The target, a two-component response regulator receiver protein from Leptospira, poses a mixed chemical problem. Its site spans helices, a strand and loops, with exposed aliphatic side chains among many carboxylates and a few basic groups. A binder has to make up for the water it strips from any polar group it covers.

Target sequence: MNLKDEPNAILCVDDEPIILISLVQELKNKLGREFIFETAQDATEALEVIDDLVSKGTKVVLIVSDWLMPITNGDEFLIQVHKKYPEIPSILVTGHIEEGIFKKVQQEAGTCMIIPKPWNSEELLKVVRKFCYDTK

Starting minibinder, 75 residues: SSEPARRVYAPVLAARRLRRAGADPEEVGRAIDEADRMLDVQYRALRRVDPRLADLMRDHYGEQIERARERLRAQ

Predicted complex (target, then binder):
């Protein structure tokens, strides 16, 4: 615990803005006001958001990223995040589960769960709660 | 054509990047004001065709804009 209580952040990454806004609203409805919900529409913006939050002393407790994105897919993005911020857990959301993606993510992205699209709201929320309420 | 949410996203991102780069507080403030104006414009356009999504977009980016203003005041 630091000297001041700061809201923890959840970052959602998806190149489709409607999906992104809807996901954030679903999480807000279930998790309440204890979190800041940040968004990004590509990997470059997402890394900038993470860097900014960390520089201001805000804990990023979870990244939820879509897999198929222009330029840099979510698996490559999460591997980059893990190299710089190994403590941040992630969820990779994919409409197409491939054995290669699962293996690569498990080997290189640290603590990352993979959830299929379309997701079940209860399943997603269960995983999100697991990571956001770290037992320390 | 571009979606209303994408049109709001651009100035929100621009304001964030200016602040991160250490731009003058007045310049950052003007960028935040532009994001706020764009949100209002796109909200009014979107609510004509999808009012539920318009409200979600306004709430989502409105919160981001408010946080940006708070961070600017703390400097």
């Amino acid at each position: 615990m630091n000297l001041k209580d700061e809201p923890n952040a959840i970052l959602c990454v998806d190149d489709e803005p409607i999906i992104l806004i809807s996901l954030v609203q679903e999480l807000k409805n279930k998790l309440g006001r204890e979190f800041i919900f940040e968004t990004a529409q590509d990997a470059t913006e997402a890394l900038e958001v993470i860097d900014d939050l960390v520089s201001k002393g805000t804990k990023v407790v979870l990244i939820v990223s879509d897999w198929l994105m222009p330029i840099t897919n979510g698996d490559e993005f999460l591997i980059q995040v893990h190299k710089k911020y190994p403590e941040i857990p992630s969820i990779l959301v994919t409409g197409h589960i491939e054995e290669g993606i699962f293996k690569k993510v498990q080997q290189e992205a640290g603590t990352c769960m993979i959830i299929p699209k379309p997701w079940n709201s209860e399943e997603l929320l269960k995983v999100v709660r697991k990571f956001c309420y770290d037992t320390k | 054509s571009s979606e209303p949410a994408r049109r709001v996203y651009a100035p929100v991102l621009a304001a964030r990047r200016l602040r991160r780069a250490g731009a003058d507080p007045e310049e950052v403030g003007r960028a935040i004001d532009e994001a706020d104006r764009m949100l209002d414009v796109q909200y009014r356009a979107l609510r004509r065709v999808d009012p539920r999504l318009a409200d979600l977009m306004r709430d989502h980016y409105g919160e981001q804009i408010e946080r940006a203003r708070e961070r600017l005041r703390a400097q």

All structures and binding effects here are computed rather than measured, and may be mistaken.

## Candidate 1: R16Y

Binder R16, in helix 1, forms a salt bridge with target E45 and rests against V49. From what the model says, R16Y likely has no effect on binding, so the starting design remains the baseline. The tyrosine lies against target E45 and E48. Ring packing and rearranged salt bridges nearby may offset the lost charge.

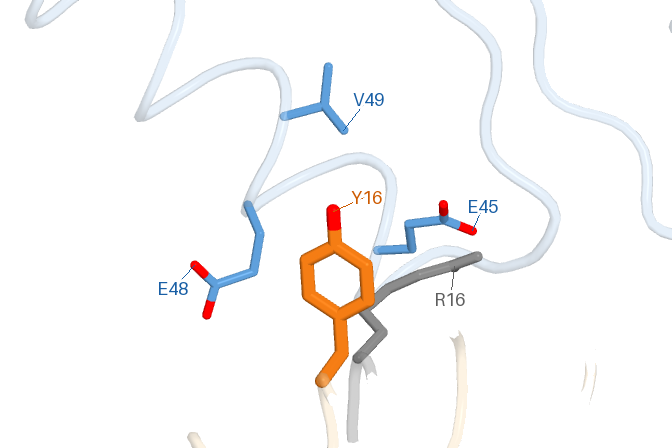
R16Y near target E45, E48 and V49, with the old side chain gray, the new one orange and target residues blue. These views use one predicted model apiece and draw its polar contacts as dashes; some don't hold up in repeat predictions, and the text doesn't count them.

## Candidate 2: L13R/R20L

In helix 1, binder L13 touches target E45, and binder R20 pairs with target D51. The L13R/R20L variant is predicted to gain affinity and becomes the baseline. R13 still contacts target E45, the new leucine meets target D52, and binder R71 picks up target E6. Positive charge beside E45 plausibly helps, though neither mutation is tested alone.

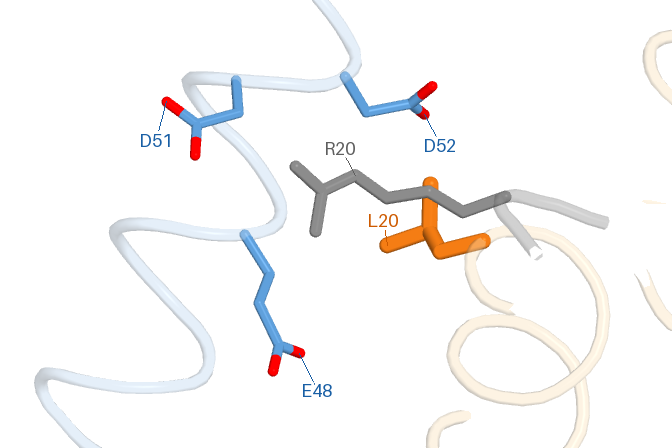
R20L beside target E48, D51 and D52.

## Candidate 3: R13H/L20N

Binder R13 and L20 rest on target E45 and D52, respectively. Binding-wise, the R13H/L20N variant is predicted to be severely impaired, and it is dropped. No reliable pose emerges, so contacts cannot explain the result. Histidine's weaker charge and asparagine's low helix propensity are possible causes.

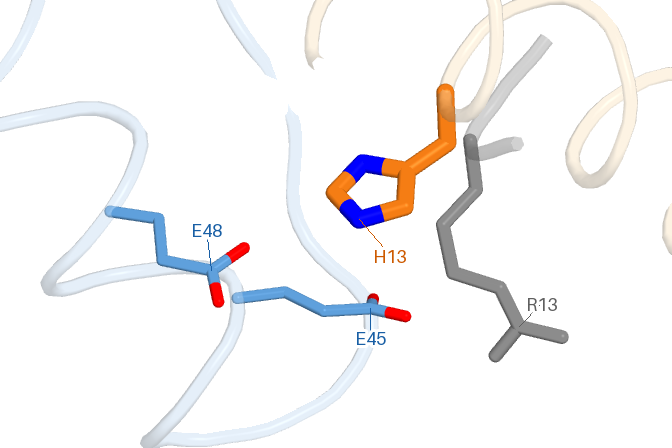
R13H beside target E45 and E48.

## Candidate 4: S2I/R16I

Binder S2, at the start of helix 1, touches target P17 and I18, while binder R16 engages target E45 and V49. S2I/R16I, applied to the baseline, yields a much looser binder in the model and is discarded. The complex cannot be placed with confidence. Since tyrosine was tolerated at 16, charge loss alone seems an incomplete explanation; either β-branched isoleucine might fit poorly.

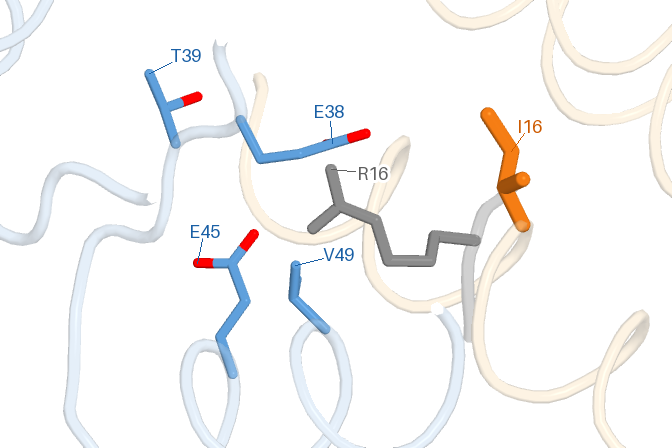
R16I with target E38, T39, E45 and V49.

## Candidate 5: Y61F

Binder Y61, in helix 3, only grazes target P17, I21 and Q41. Under Y61F, interaction with the target is expected to be strongly favoured, and the mutation joins the baseline. F61 settles against target I21, which binder M57 leaves, and binder Y9 moves its hydrogen bond from target E45 to T39. Removing the hydroxyl probably lets the ring occupy a nonpolar spot without burying a polar group.

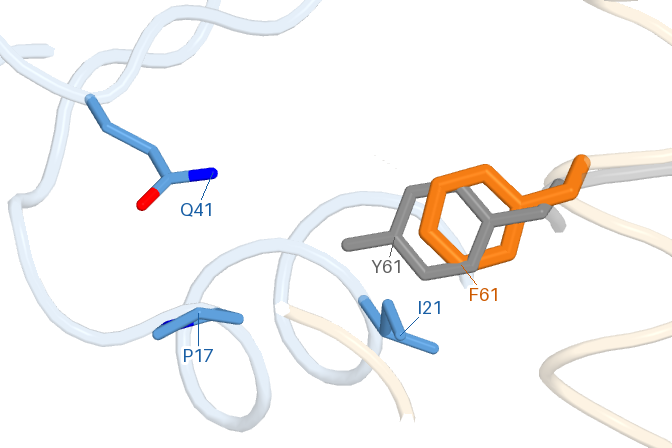
Y61F among target P17, I21 and Q41.

## Candidate 6: L20A/F61W

Binder L20 contacts target D52, and binder F61 sits on target I21. From what the model says, L20A/F61W likely diminishes binding sharply, and the baseline stands. There is no trustworthy pose to inspect. Tryptophan may be too bulky here, but trimming the leucine could also contribute.

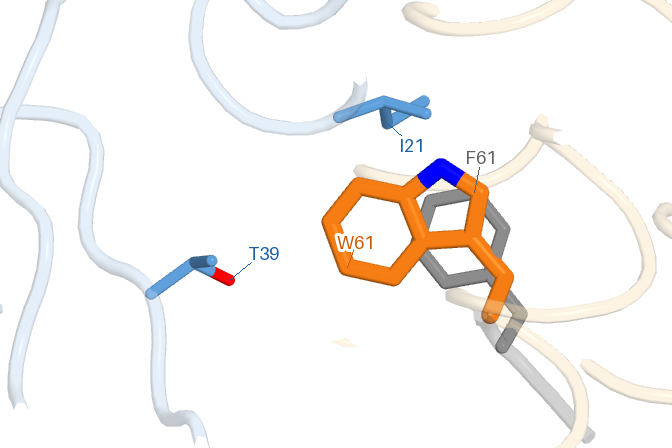
F61W near target I21 and T39.

## Candidate 7: P11A/E70R

Binder P11, in helix 1, has no consistent target contact; binder E70, in helix 3, touches target M1. The P11A/E70R variant is predicted to gain affinity, and both mutations are carried forward. Neither new residue holds a target contact, but binder Y9 gains hydrogen bonds to target E45 and the backbone of T39 and A40. The benefit may be indirect, through a more regular helix without proline or a more positive charge facing an acidic target.

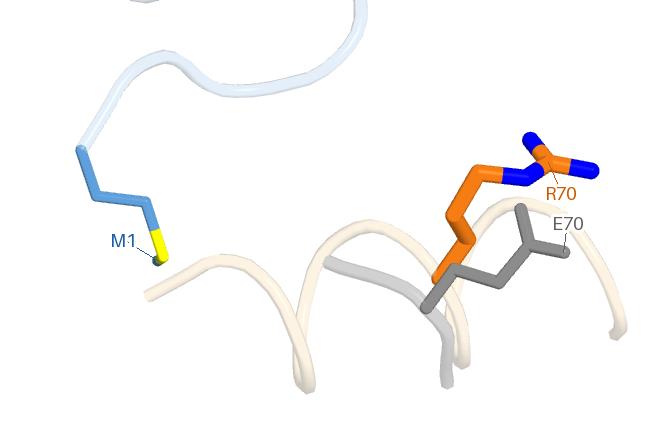
E70R with target M1.

## Candidate 8: E63Q

Binder E63, in helix 3, forms salt bridges with target K28 and R33. Binding-wise, E63Q is modelled as impaired and is not kept. Glutamine manages only a hydrogen bond to K28, suggesting that this basic patch prefers a full negative charge.

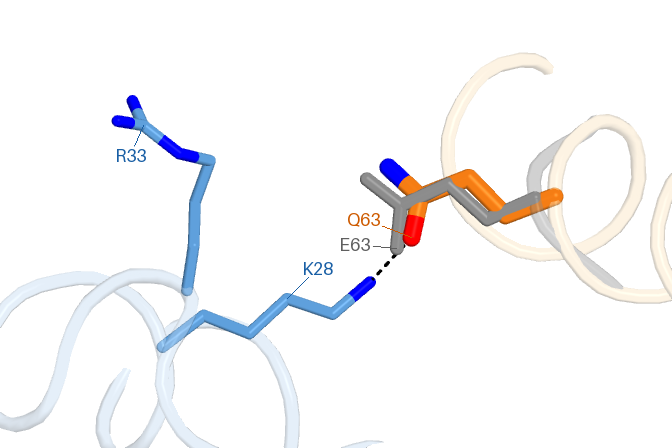
E63Q facing target K28 and R33.

## Candidate 9: L53W/R71Q

In helix 3, binder L53 rests on target I18, and binder R71 pairs with target E6 and E38. L53W/R71Q yields a looser predicted binder, leaving the baseline unchanged. W53 reaches target I18 and I21, while Q71 merely brushes target K56. The lost salt bridges may outweigh the added packing, although tryptophan could carry its own cost.

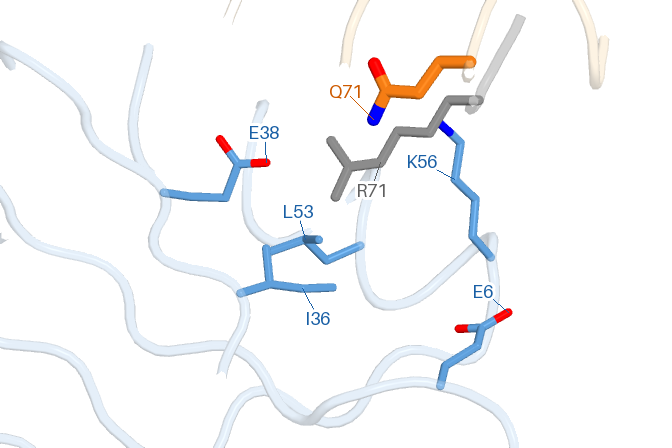
R71Q with target E6, I36, E38, L53 and K56.

## Candidate 10: R16L/M57F

Binder R16 engages target E45 and V49, and binder M57, in helix 3, touches target I21 in the current baseline. Under R16L/M57F, interaction is expected to be strongly disfavoured, so the pair is dropped. L16 contacts target D52 instead, F57 hardly reaches I21, and binder Y9 loses its hydrogen bonds to the target backbone. Either mutation may be shifting how helix 1 docks.

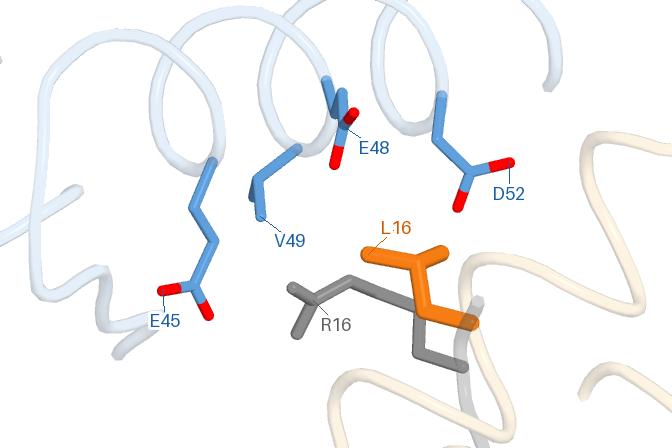
R16L among target E45, E48, V49 and D52.

## Candidate 11: H60S/R67E

In helix 3, binder H60 lies against target I21 and V24. Binder R67 touches target I36, hydrogen-bonds to the F37 backbone and pairs with E38. From what the model says, H60S/R67E likely diminishes binding greatly, and it is set aside. S60 retains only I21, and E67 makes no lasting contact. Reduced packing and a carboxylate near target E38 could both be responsible.

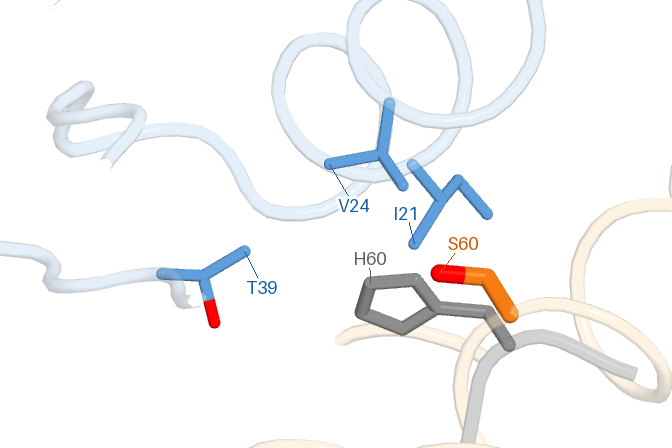
H60S near target I21, V24 and T39.

## Candidate 12: M57V

Binder M57 leans on target I21. The M57V variant is predicted to keep about the affinity of the baseline, which retains methionine. Valine scarcely reaches I21, so this contact seems to contribute little.

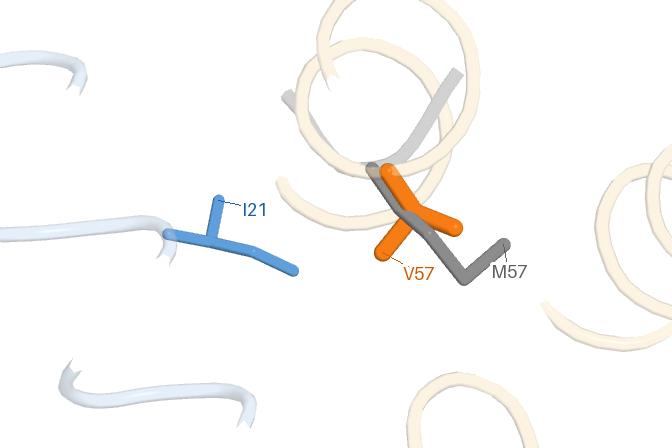
M57V beside target I21.

## Candidate 13: Q64V/R71A

Binder Q64, in helix 3, hydrogen-bonds to target T39, and binder R71 bridges target E6 and E38. Binding-wise, Q64V/R71A is computed to be impaired and is discarded. Neither replacement maintains a target contact. The missing polar interactions probably account for the loss, in unknown shares.

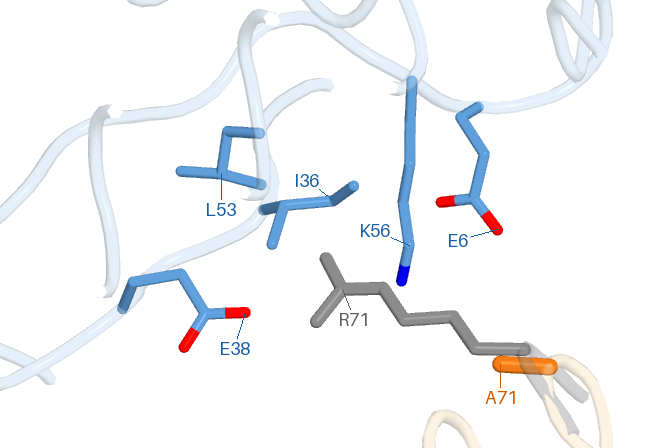
R71A with target E6, I36, E38, L53 and K56.

## Candidate 14: Y9F/R71H

Binder Y9 contacts target L20, Q41 and E45, and hydrogen-bonds to E45 and the backbone of T39 and A40. Binder R71 pairs with target E6 and E38. Y9F/R71H yields a looser binder in the model and is not retained. F9 touches target L20, T39 and Q41 without the hydrogen bonds, and H71 gives up the salt bridges to rest on target K56. Either polar loss could explain the result.

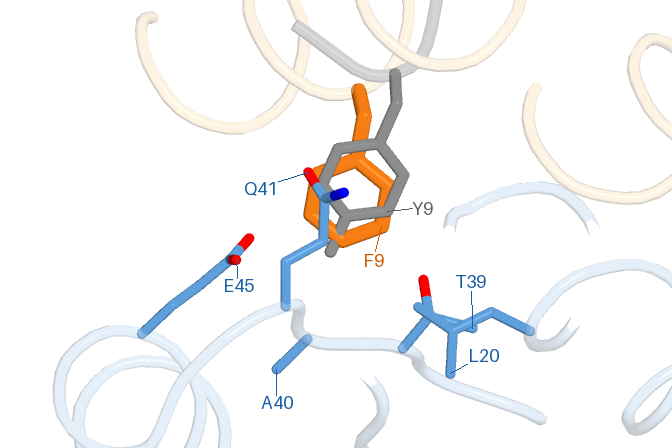
Y9F among target L20, T39, A40, Q41 and E45.

## Candidate 15: A5L

Binder A5, in helix 1, lightly brushes target P17, I18 and I21. Under A5L, interaction is expected to be disfavoured, so alanine stays. Leucine packs against those same residues, yet binder R67 loses its hydrogen bond to the target F37 backbone. The added bulk may nudge the binder out of its preferred seating.

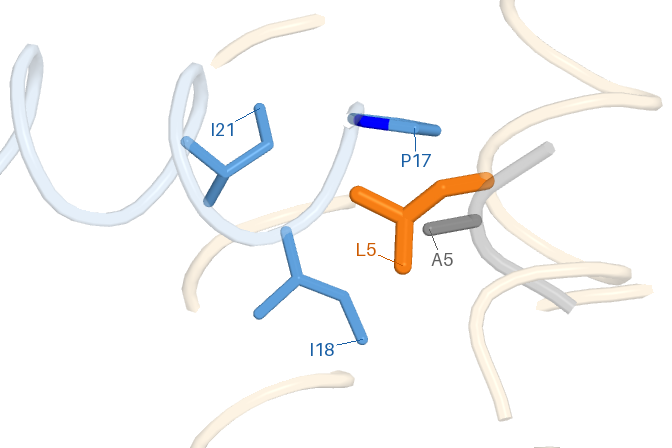
A5L against target P17, I18 and I21.

## Candidate 16: Q64E

Binder Q64 hydrogen-bonds to target T39. From what the model says, Q64E likely diminishes binding, and glutamine is kept. E64 still bonds to T39, so the contacts do not explain the loss. Desolvating a carboxylate near an acidic surface is one possible cost.

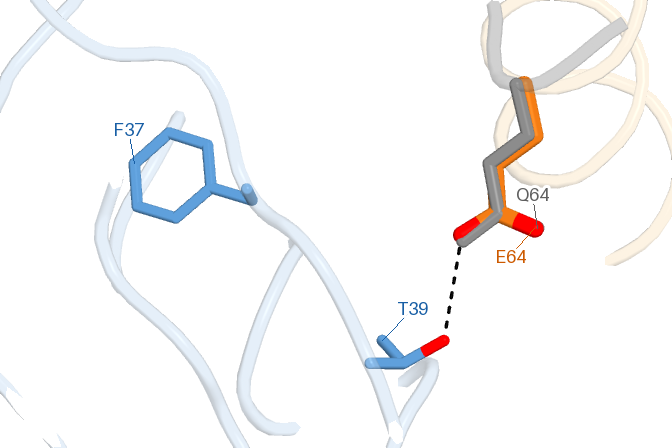
Q64E beside target F37 and T39.

## The resulting design

The best design carries P11A/L13R/R20L/Y61F/E70R. It is predicted to bind far better than the start, with a confidently modelled interface.

Final sequence: SSEPARRVYAAVRAARRLRLAGADPEEVGRAIDEADRMLDVQYRALRRVDPRLADLMRDHFGEQIERARRRLRAQ

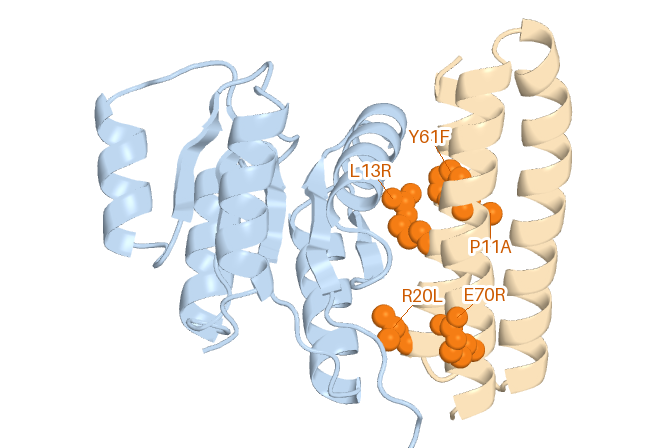
The final complex, with the target pale blue, the binder pale orange and side chains that differ from the start as orange spheres.

## What the target wants

Along helix 1, the predictions favour basic side chains facing the target's acidic helix: binder R13 and R16 at target E45, R17 at E48 and R19 at D52. Position 16 tolerates tyrosine in the starting design, whereas both pairs of mutations that make it aliphatic fare badly. Binder Y9 supplies a ring for packing and a hydroxyl that can reach the target backbone.

Along helix 3, they favour nonpolar cover for target I18, I21 and V24, supplied by binder L53, the H60 ring and F61. Phenylalanine in place of tyrosine at 61 is the clearest single gain, while position 57 accepts valine. Around that patch, the preferred arrangement is binder E63 against target K28 and R33, neutral Q64 at target T39, and R67 and R71 near target E38, although these arginines are only ever changed alongside another residue.

The predictions argue against leucine's bulk at binder position 5, neutralising 63 or making 64 acidic. With less certainty, because the mutations come in pairs, they also discourage tryptophan at 61, shrinking H60, removing the Y9 hydroxyl and giving up the arginines at 13, 67 or 71.